# Tuning a nanobody against a cupin protein

The target was a cupin domain-containing protein from Halobacteriales, a group of salt-loving archaea. The site addressed by the binder, a 125-residue nanobody, combined several beta strands with a glycine-rich loop and a scattering of acidic side chains.

Target sequence: MERTRLDFDRYFEVVMETEEAQVAEMTVGPGEHVGGPDNYHADSDQWLFVVSGTGVVTVDGEEERVETGDLLRIDSGERHGIENGGEAPLQTLNLYTPPR

Starting nanobody: EVQLVESGGGLVQPGGSLRLSCAASGFTLSEYGMSWVRQAPGKGLEWIGRILSSGILNYNPSLKSLVTISRDNSKNTLYLQMNSLRAEDTATYYCARENSFGITGPGSIDGLDYWGQGTTVTVSS

Folding the sequences together gives this model.
């Protein structure tokens, strides 16, 4: 068993990884955005869980508002970005299968 | 190929207004964060504000009462409306595209990857 506590002290940090999966924490601060229409993962699916906060996730041009407790799967090859228009940090846990 | 072309600059009297345009080609403007930045003669770059792909707007607090950013997606064009202009607003005004990798926040100059040539605004005192 491997255990860690998420502290969200960086924009992006891989917190666990196996041959099959990579787990990372990510923080998008107020007014920040990450990714966009040129951003995709060629070989990995991304599972994004919102630990805290709100934001707008755009996948292949389709916008989805997200909030605490939401879980998304972004398939390999899908172009995506995340925007935080709120006043609180958007904190997410991300699983990549296979690792990026 | 990505291009940004600003226009609408010129000479204006104090208290006047101008609308600047930024025509984008080679990409869909509404899919990216876009910023306006200015540089007064002999000064550094000053971030004015930006619009994100979702329509979220952020402004430099010191300029917020003077400026409005908008876009017309059918024309692939970004606008900067400036009102109540003062002599200190004399500058070259640039539009720039926010990068689509990593993380970029409001006020970021280093996060801007494509720039226009700029349009010059002169406010006579």
């Amino acid at each position: 068993m491997e255990r860690t506590r998420l502290d969200f002290d960086r924009y992006f940090e891989v917190v666990m990884e196996t041959e099959e999966a990579q787990v990372a924490e990510m923080t998008v601060g107020p007014g920040e955005h990450v990714g966009g229409p040129d951003n995709y993962h060629a070989d990995s699916d991304q599972w994004l869980f919102v630990v805290s906060g709100t934001g707008v996730v755009t996948v292949d041009g389709e916008e989805e508002r997200v909030e605490t407790g939401d879980l998304l799967r972004i398939d390999s090859g899908e172009r995506h970005g995340i925007e935080n228009g709120g006043e609180a940090p958007l904190q997410t846990l991300n699983l990549y299968t296979p690792p990026r | 190929e990505v291009q940004l072309v600003e226009s609408g600059g010129g000479l204006v009297q104090p208290g006047g207004s101008l609308r600047l345009s930024c025509a984008a080609s080679g990409f869909t403007l509404s899919e990216y964060g876009m910023s306006w930045v200015r540089q007064a003669p002999g000064k550094g770059l000053e971030w004015i504000g930006r619009i994100l792909s979702s329509g979220i707007l952020n402004y430099n607090p010191s300029l917020k009462s003077l400026v409005t950013i908008s876009r017309d997606n059918s024309k692939n064009t970004l606008y900067l409306q400036m009102n109540s202009l003062r002599a200190e607003d004399t500058a070259t005004y640039y539009c720039a595209r926010e990068n689509s990798f990593g993380i970029t926040g409001p006020g970021s100059i280093d996060g801007l990857d494509y720039w226009g040539q700029g349009t010059t605004v002169t406010v006579s005192s």

Residues are numbered sequentially along each chain, with no antibody numbering scheme. At the start, the nanobody's third binding loop, CDR3, ran along the target from Gly31 to Asp38. CDR2 reached target Glu83, and CDR1 met target Pro37 and Asp38.

All structures and binding outcomes here were computed, and none was measured. Each variant was made from the best design so far.

## S54N and G102H

The predicted effect of S54N with G102H was strongly unfavorable for binding. In CDR2, Ser54 had hydrogen-bonded to target Glu83, while Gly102 in CDR3 had paired backbone to backbone with target Gly35. The variant could not be placed reliably on the target. A histidine may not fit where two backbones approach so closely, although either substitution could have been responsible.

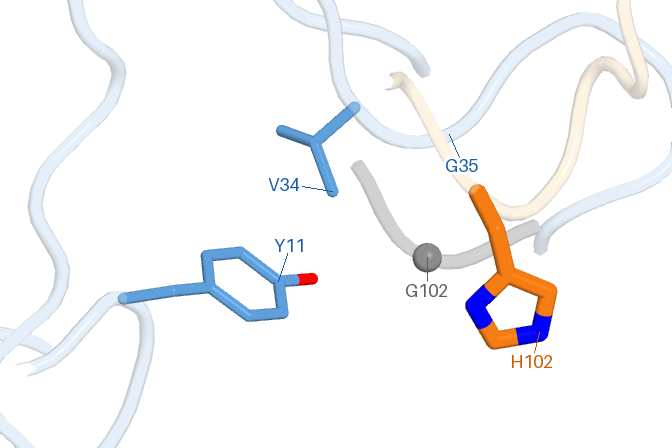
G102H laid onto the earlier design's pose, with the old residue in gray, the new one in orange and target Tyr11, Val34 and Gly35 in blue. Only one of the repeated predictions is pictured each time, with dashes for its possible hydrogen bonds; the text follows the consensus of the predictions, so the two can differ.

## T104V and I109L

What T104V and I109L produced was tighter predicted binding. Like the threonine before it, Val104 in CDR3 rested against target His33 and shared a backbone hydrogen bond with it. Binder position 109 made no lasting target contact in either form. Valine replaces threonine's hydroxyl with a methyl group, which may suit the face of a histidine ring better. Both substitutions were carried forward.

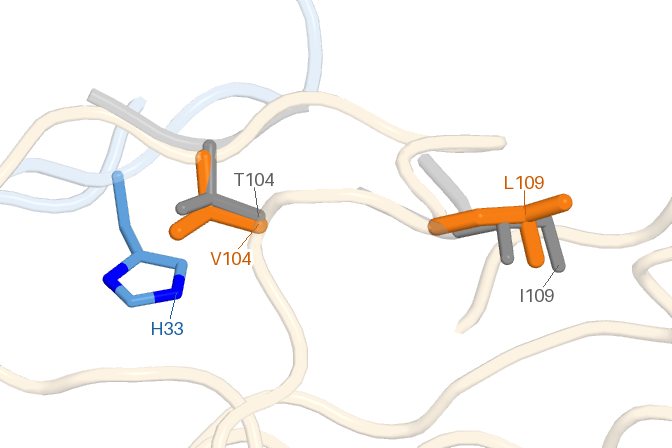
T104V and I109L with target His33.

## L52M and E98A

Predicted affinity for the L52M and E98A variant went down. Leu52 in CDR2 had lain against target His33 and Glu83, whereas methionine touched target Gly31, Glu32 and Glu83. In CDR3, Glu98 had hydrogen-bonded to target His33, which alanine only grazed. Both substitutions thus withdrew contact from the same histidine, a plausible reason for the decline.

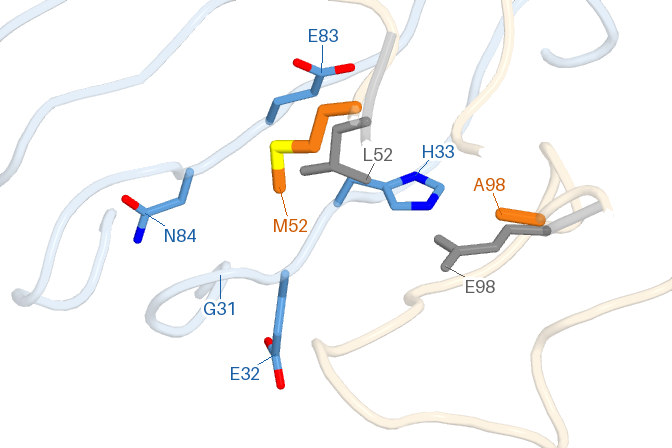
L52M and E98A with target Gly31, Glu32, His33 and Glu83.

## R50N

Following R50N, computed binding to the target was sharply reduced. Arg50 in CDR2 had donated a hydrogen bond to the backbone of target Gly31, a distance the much shorter asparagine probably could not span. No dependable complex emerged, so the contacts could not explain why the loss was so large in this sequence.

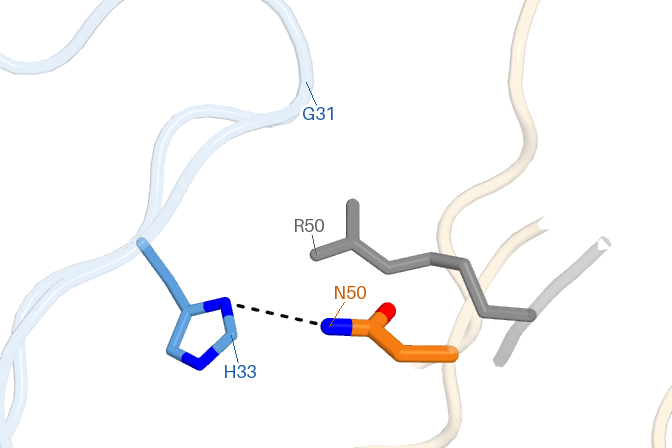
R50N with target Gly31 and His33.

## E98L and N99H

The modeling suggested that E98L with N99H greatly loosened binding. Binder Glu98 had both touched and hydrogen-bonded to target His33, while its neighbor Asn99 only brushed target His33 and Gly35. Leucine's side chain cannot make that hydrogen bond, which may have contributed. Without a trustworthy pose, any part played by the new histidine remained unclear.

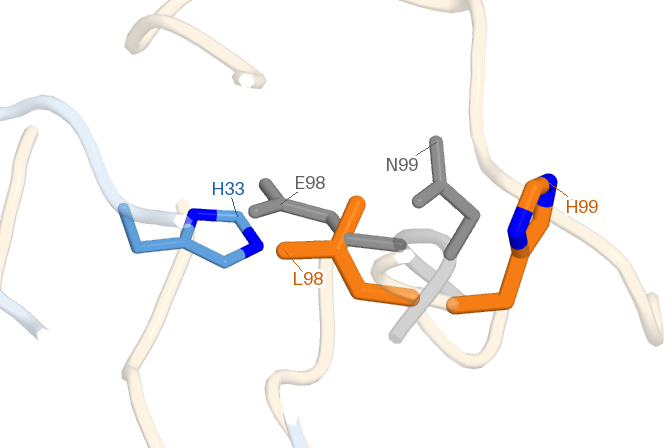
E98L and N99H with target His33.

## N99Q and V104H

The computed effect of N99Q with V104H was unfavorable. Both CDR3 positions kept their contacts, but the loop between them changed. Binder Ser100 lost hydrogen bonds to the backbone of target Gly36 and Asp38, and binder Gly102 lost its bond to target Gly35. The larger side chains may have nudged the loop out of alignment, at a cost that new packing elsewhere did not repay.

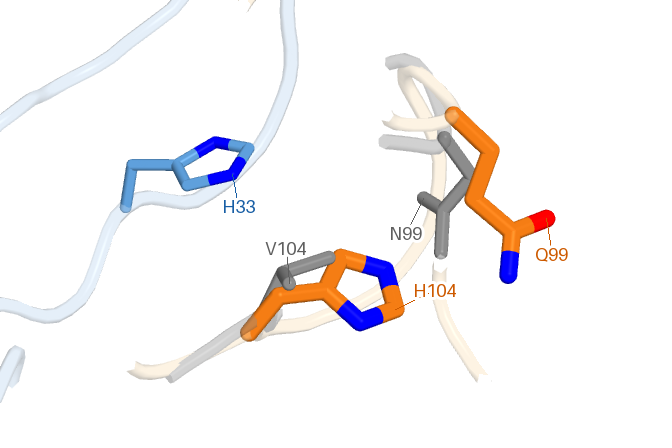
V104H and N99Q with target His33.

## S54A and G105S

Together, S54A and G105S produced tighter modeled binding. Ala54 gave up serine's side-chain hydrogen bond to target Glu83, kept the backbone one and settled against target Val56. In CDR3, where Gly105 had hardly reached the target, serine pressed against target Glu32 and hydrogen-bonded to it. Binder Ile56 and Phe101 also gained packing, though Ser100 lost a hydrogen bond.

The benefit could have come from the small nonpolar contact, the new polar one or both. This variant became the best design so far.

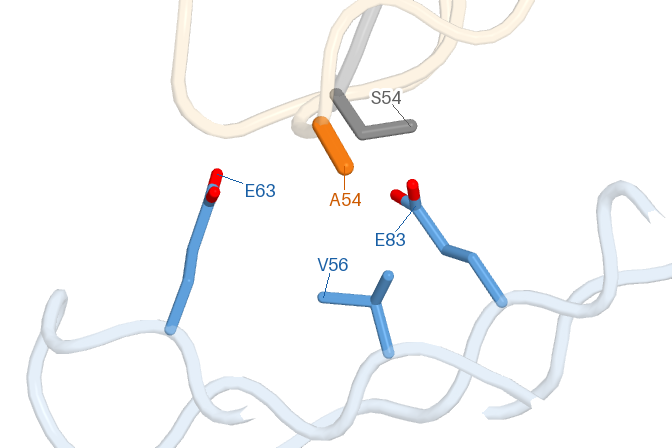
S54A with target Val56, Glu63 and Glu83.

## L52Q and P106Q

Predicted affinity for the L52Q and P106Q variant fell steeply. Binder Leu52 had covered target His33 and Glu83, and Pro106 in CDR3 had sat against target Gly31 and Glu32. The variant found no convincing placement. Two flexible, polar glutamines may have been poor replacements for leucine's nonpolar surface and proline's rigid ring.

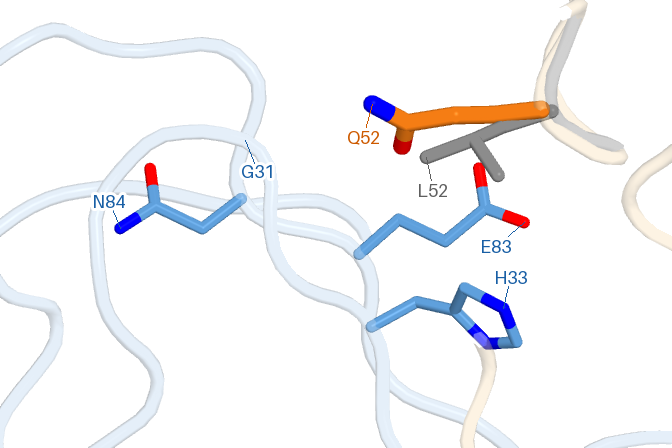
L52Q laid onto the earlier design's pose, with target Gly31, His33, Glu83 and Asn84.

## S53L and F101G

Following S53L and F101G, predicted binding was greatly reduced. The backbone of Ser53 in CDR2 had hydrogen-bonded to target Glu83, and Phe101 in CDR3 had leaned on target Asp38. Leucine might have crowded the first contact, while glycine removed the side chain at the second and could have slackened the loop. The modeled complex was too uncertain to tell.

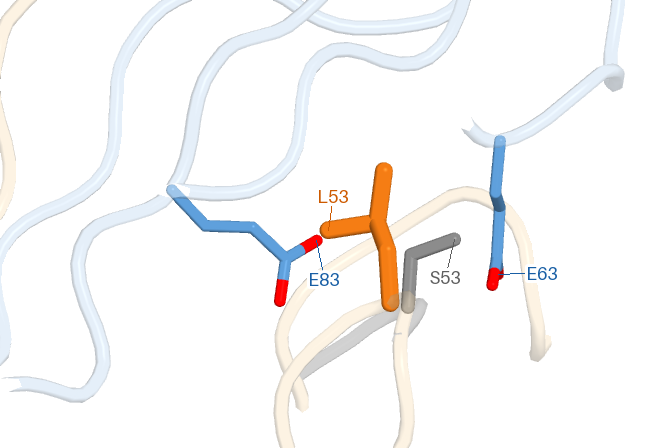
S53L with target Glu63 and Glu83.

## R50L

The modeled complex suggested that R50L loosened binding relative to the best design so far. Leucine made no stable target contact, and arginine's hydrogen bond to the backbone of target Gly31 disappeared. No other binder residue took over that bond, which may explain the loss despite added packing between binder Glu98 and target His33.

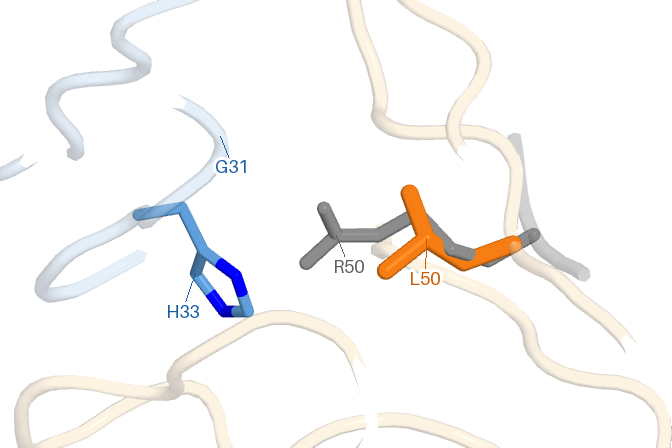
R50L with target Gly31 and His33.

## N58S and S100I

N58S with S100I had an unfavorable predicted effect. Ser100 in CDR3 had hydrogen-bonded to target Asp38 and to the backbone of target Gly36. Isoleucine spread across more of that loop, but lost the aspartate bond and shifted its backbone pairing to target Gly35. In CDR2, Ser58 lost asparagine's faint touch on target Gly31.

Binder Tyr32 and Phe101 also stopped packing against target Asp38, suggesting that a bulky nonpolar group disturbed the arrangement around this charged residue.

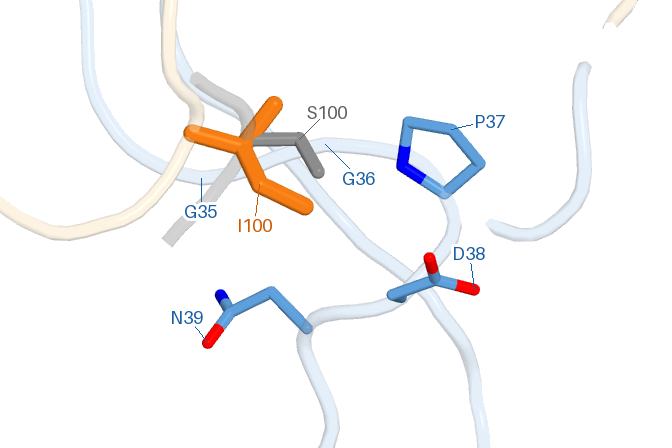
S100I with the target loop from Gly35 to Asn39.

## A54V and P106L

What A54V and P106L produced was weaker computed binding. Binder Val54 kept the contact with target Val56 and added packing against target Glu63 and Glu83. Binder Leu106 still met target Gly31 but lost Glu32. Nonpolar bulk beside two carboxylates may have been costly, as may the loss of proline's rigidity.

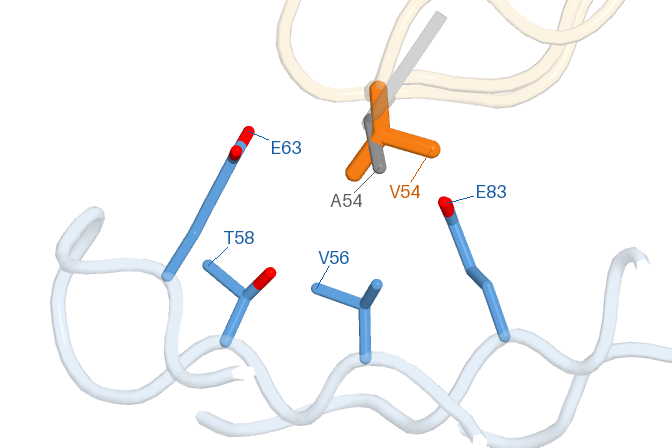
A54V with target Val56, Thr58, Glu63 and Glu83.

## V104T

Predicted affinity for the V104T variant went down. Restoring the original threonine preserved the packing and backbone bond with target His33, and binder Ser53 even gained a hydrogen bond to target Glu83. The contacts therefore did not explain the result, but this single reversal showed that valine itself mattered. Partly burying threonine's hydroxyl may cost favorable interactions with water.

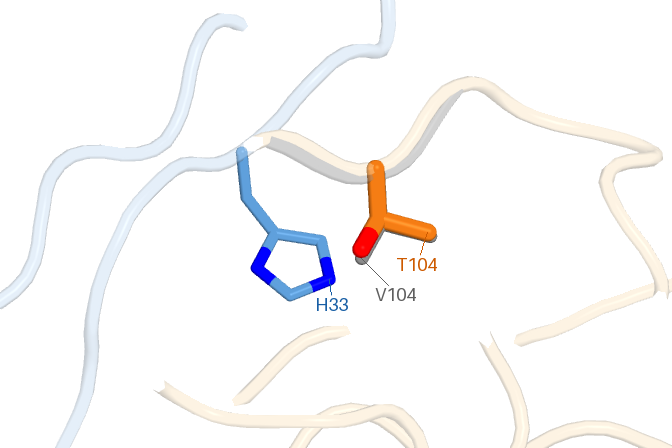
V104T with target His33.

## Y32F and E98S

Following Y32F and E98S, modeled binding was reduced. Tyr32 in CDR1 had touched target Pro37 and Asp38 and hydrogen-bonded to the latter. Phenylalanine, lacking the hydroxyl, kept only the proline contact. Binder Ser98 still hydrogen-bonded to target His33, so the visible loss lay in CDR1, though removing glutamate's charge could also have counted.

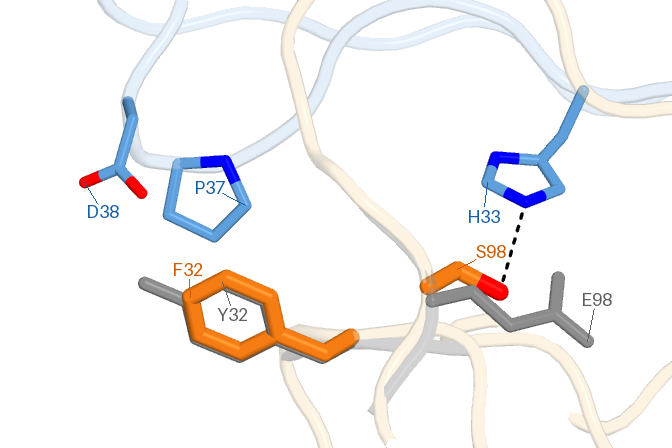
Y32F and E98S with target His33, Pro37 and Asp38.

## L52Q and F101H

The modeling suggested that L52Q with F101H loosened binding severely. Binder Leu52 had packed against target His33 and Glu83, and binder Phe101 against target Asp38. Both became more polar, and no reliable pose resulted. Both variants containing L52Q had now fared very poorly, which cast suspicion on that substitution without isolating it.

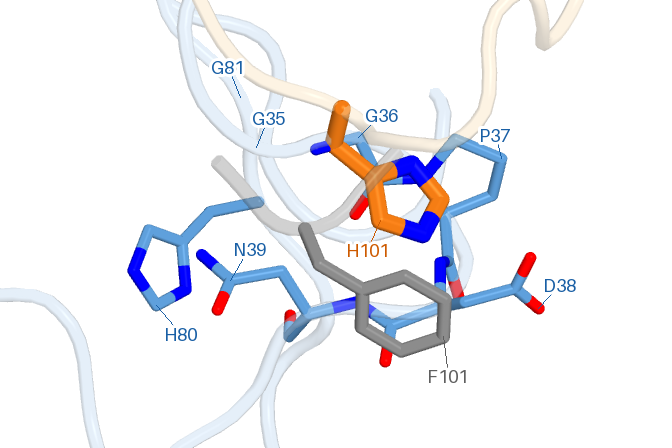
F101H laid onto the earlier design's pose, with target Gly35 through Asn39, His80 and Gly81.

## R50N alongside Ala54 and Ser105

The predicted effect of R50N, now in a design carrying S54A and G105S, was favorable. Asn50 itself had no persistent target contact, but binder Asn58 took over the hydrogen bond to the backbone of target Gly31. That handover had not occurred with leucine, so a small polar residue may have helped position Asn58.

The contacts did not reveal why the same substitution had done so poorly in the earlier background. This time it was kept.

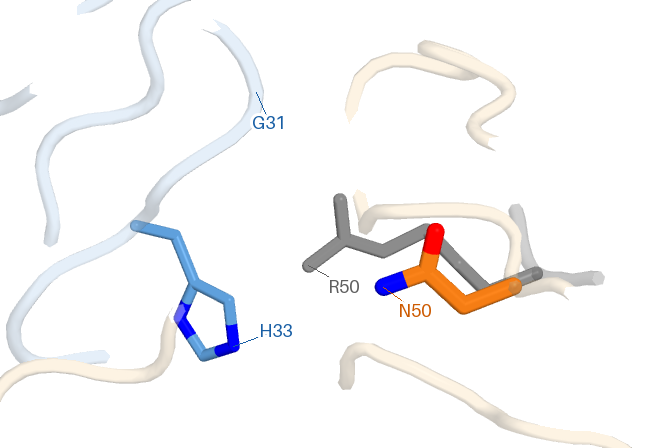
R50N with target Gly31 and His33.

## E98T

What E98T produced was weaker predicted binding. Threonine at this CDR3 position touched target His33 but no longer hydrogen-bonded to it. Glutamate's reach and negative charge probably made it the better partner for the histidine, consistent with the losses in the paired variants that placed alanine, leucine or serine here.

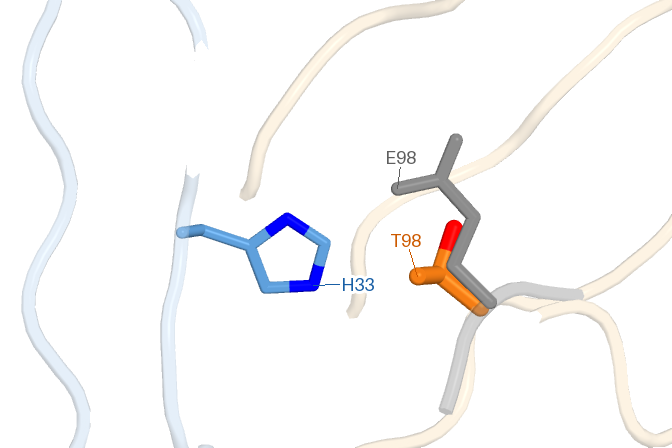
E98T with target His33.

## G102D

Predicted affinity for the G102D variant dropped sharply. Aspartate lost glycine's backbone bond to target Gly35 and only skimmed target His33 and Val34. The disruption spread, as binder Ser100 lost its bond to target Gly36 and binder Asn58 its bond to target Gly31. In line with the earlier G102H variant, this turn of CDR3 seemed to need glycine's small size or backbone freedom.

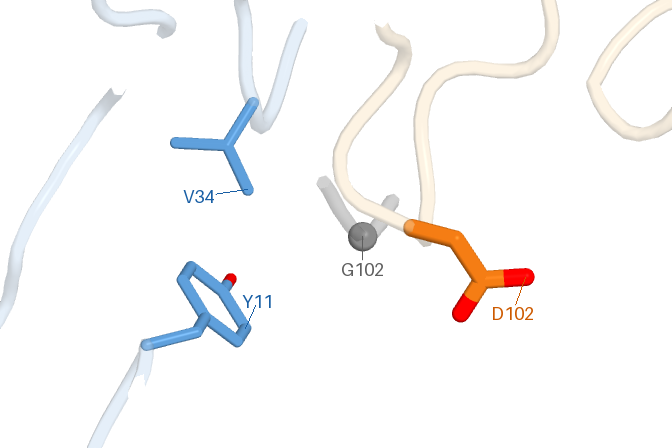
G102D with target Tyr11 and Val34.

## The final design

The best design overall carried R50N, S54A, T104V, G105S and I109L. Its predicted binding was far better than that of the starting nanobody, and its interface was modeled with confidence.

Final sequence: EVQLVESGGGLVQPGGSLRLSCAASGFTLSEYGMSWVRQAPGKGLEWIGNILSAGILNYNPSLKSLVTISRDNSKNTLYLQMNSLRAEDTATYYCARENSFGIVSPGSLDGLDYWGQGTTVTVSS

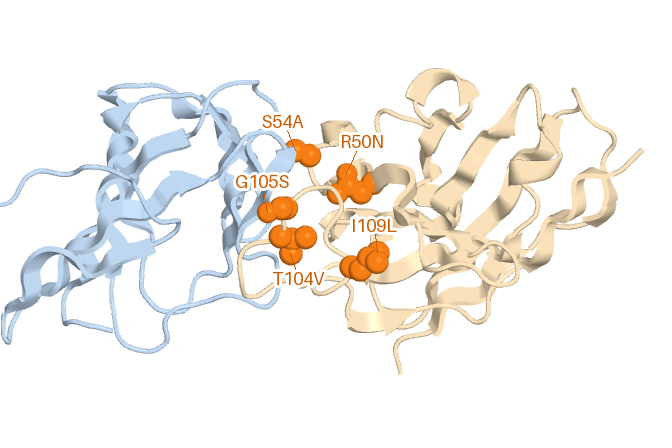
The final complex, with the target in pale blue, the binder in pale orange and the side chains that differ from the start as orange spheres.

## What this target wants from a binder

The predictions favored a CDR3 that followed the target's backbone closely, with binder Ser100, Gly102 and Val104 bonded to target Gly36, Gly35 and His33, respectively. Single substitutions supported glycine at 102, valine over threonine at 104, and glutamate at 98 as a partner for target His33. Binder Ile103 lay against target Tyr11, Glu32 and Val34 but was never varied.

Paired substitutions gave less certain guidance. They favored hydroxyl groups facing acidic residues, with binder Tyr32 and Ser100 at target Asp38 and binder Ser105 at target Glu32. They also favored small residues at binder positions 53 and 54 near target Glu83, and retaining the packing of binder Leu52, Phe101 and Pro106.

The predictions argued against adding bulk where the backbones met, making those packing residues polar, or leaving target Gly31 without a hydrogen bond. Either binder Arg50 or Asn58 could supply that bond, but asparagine at position 50 was favored only once Ala54 and Ser105 were in place.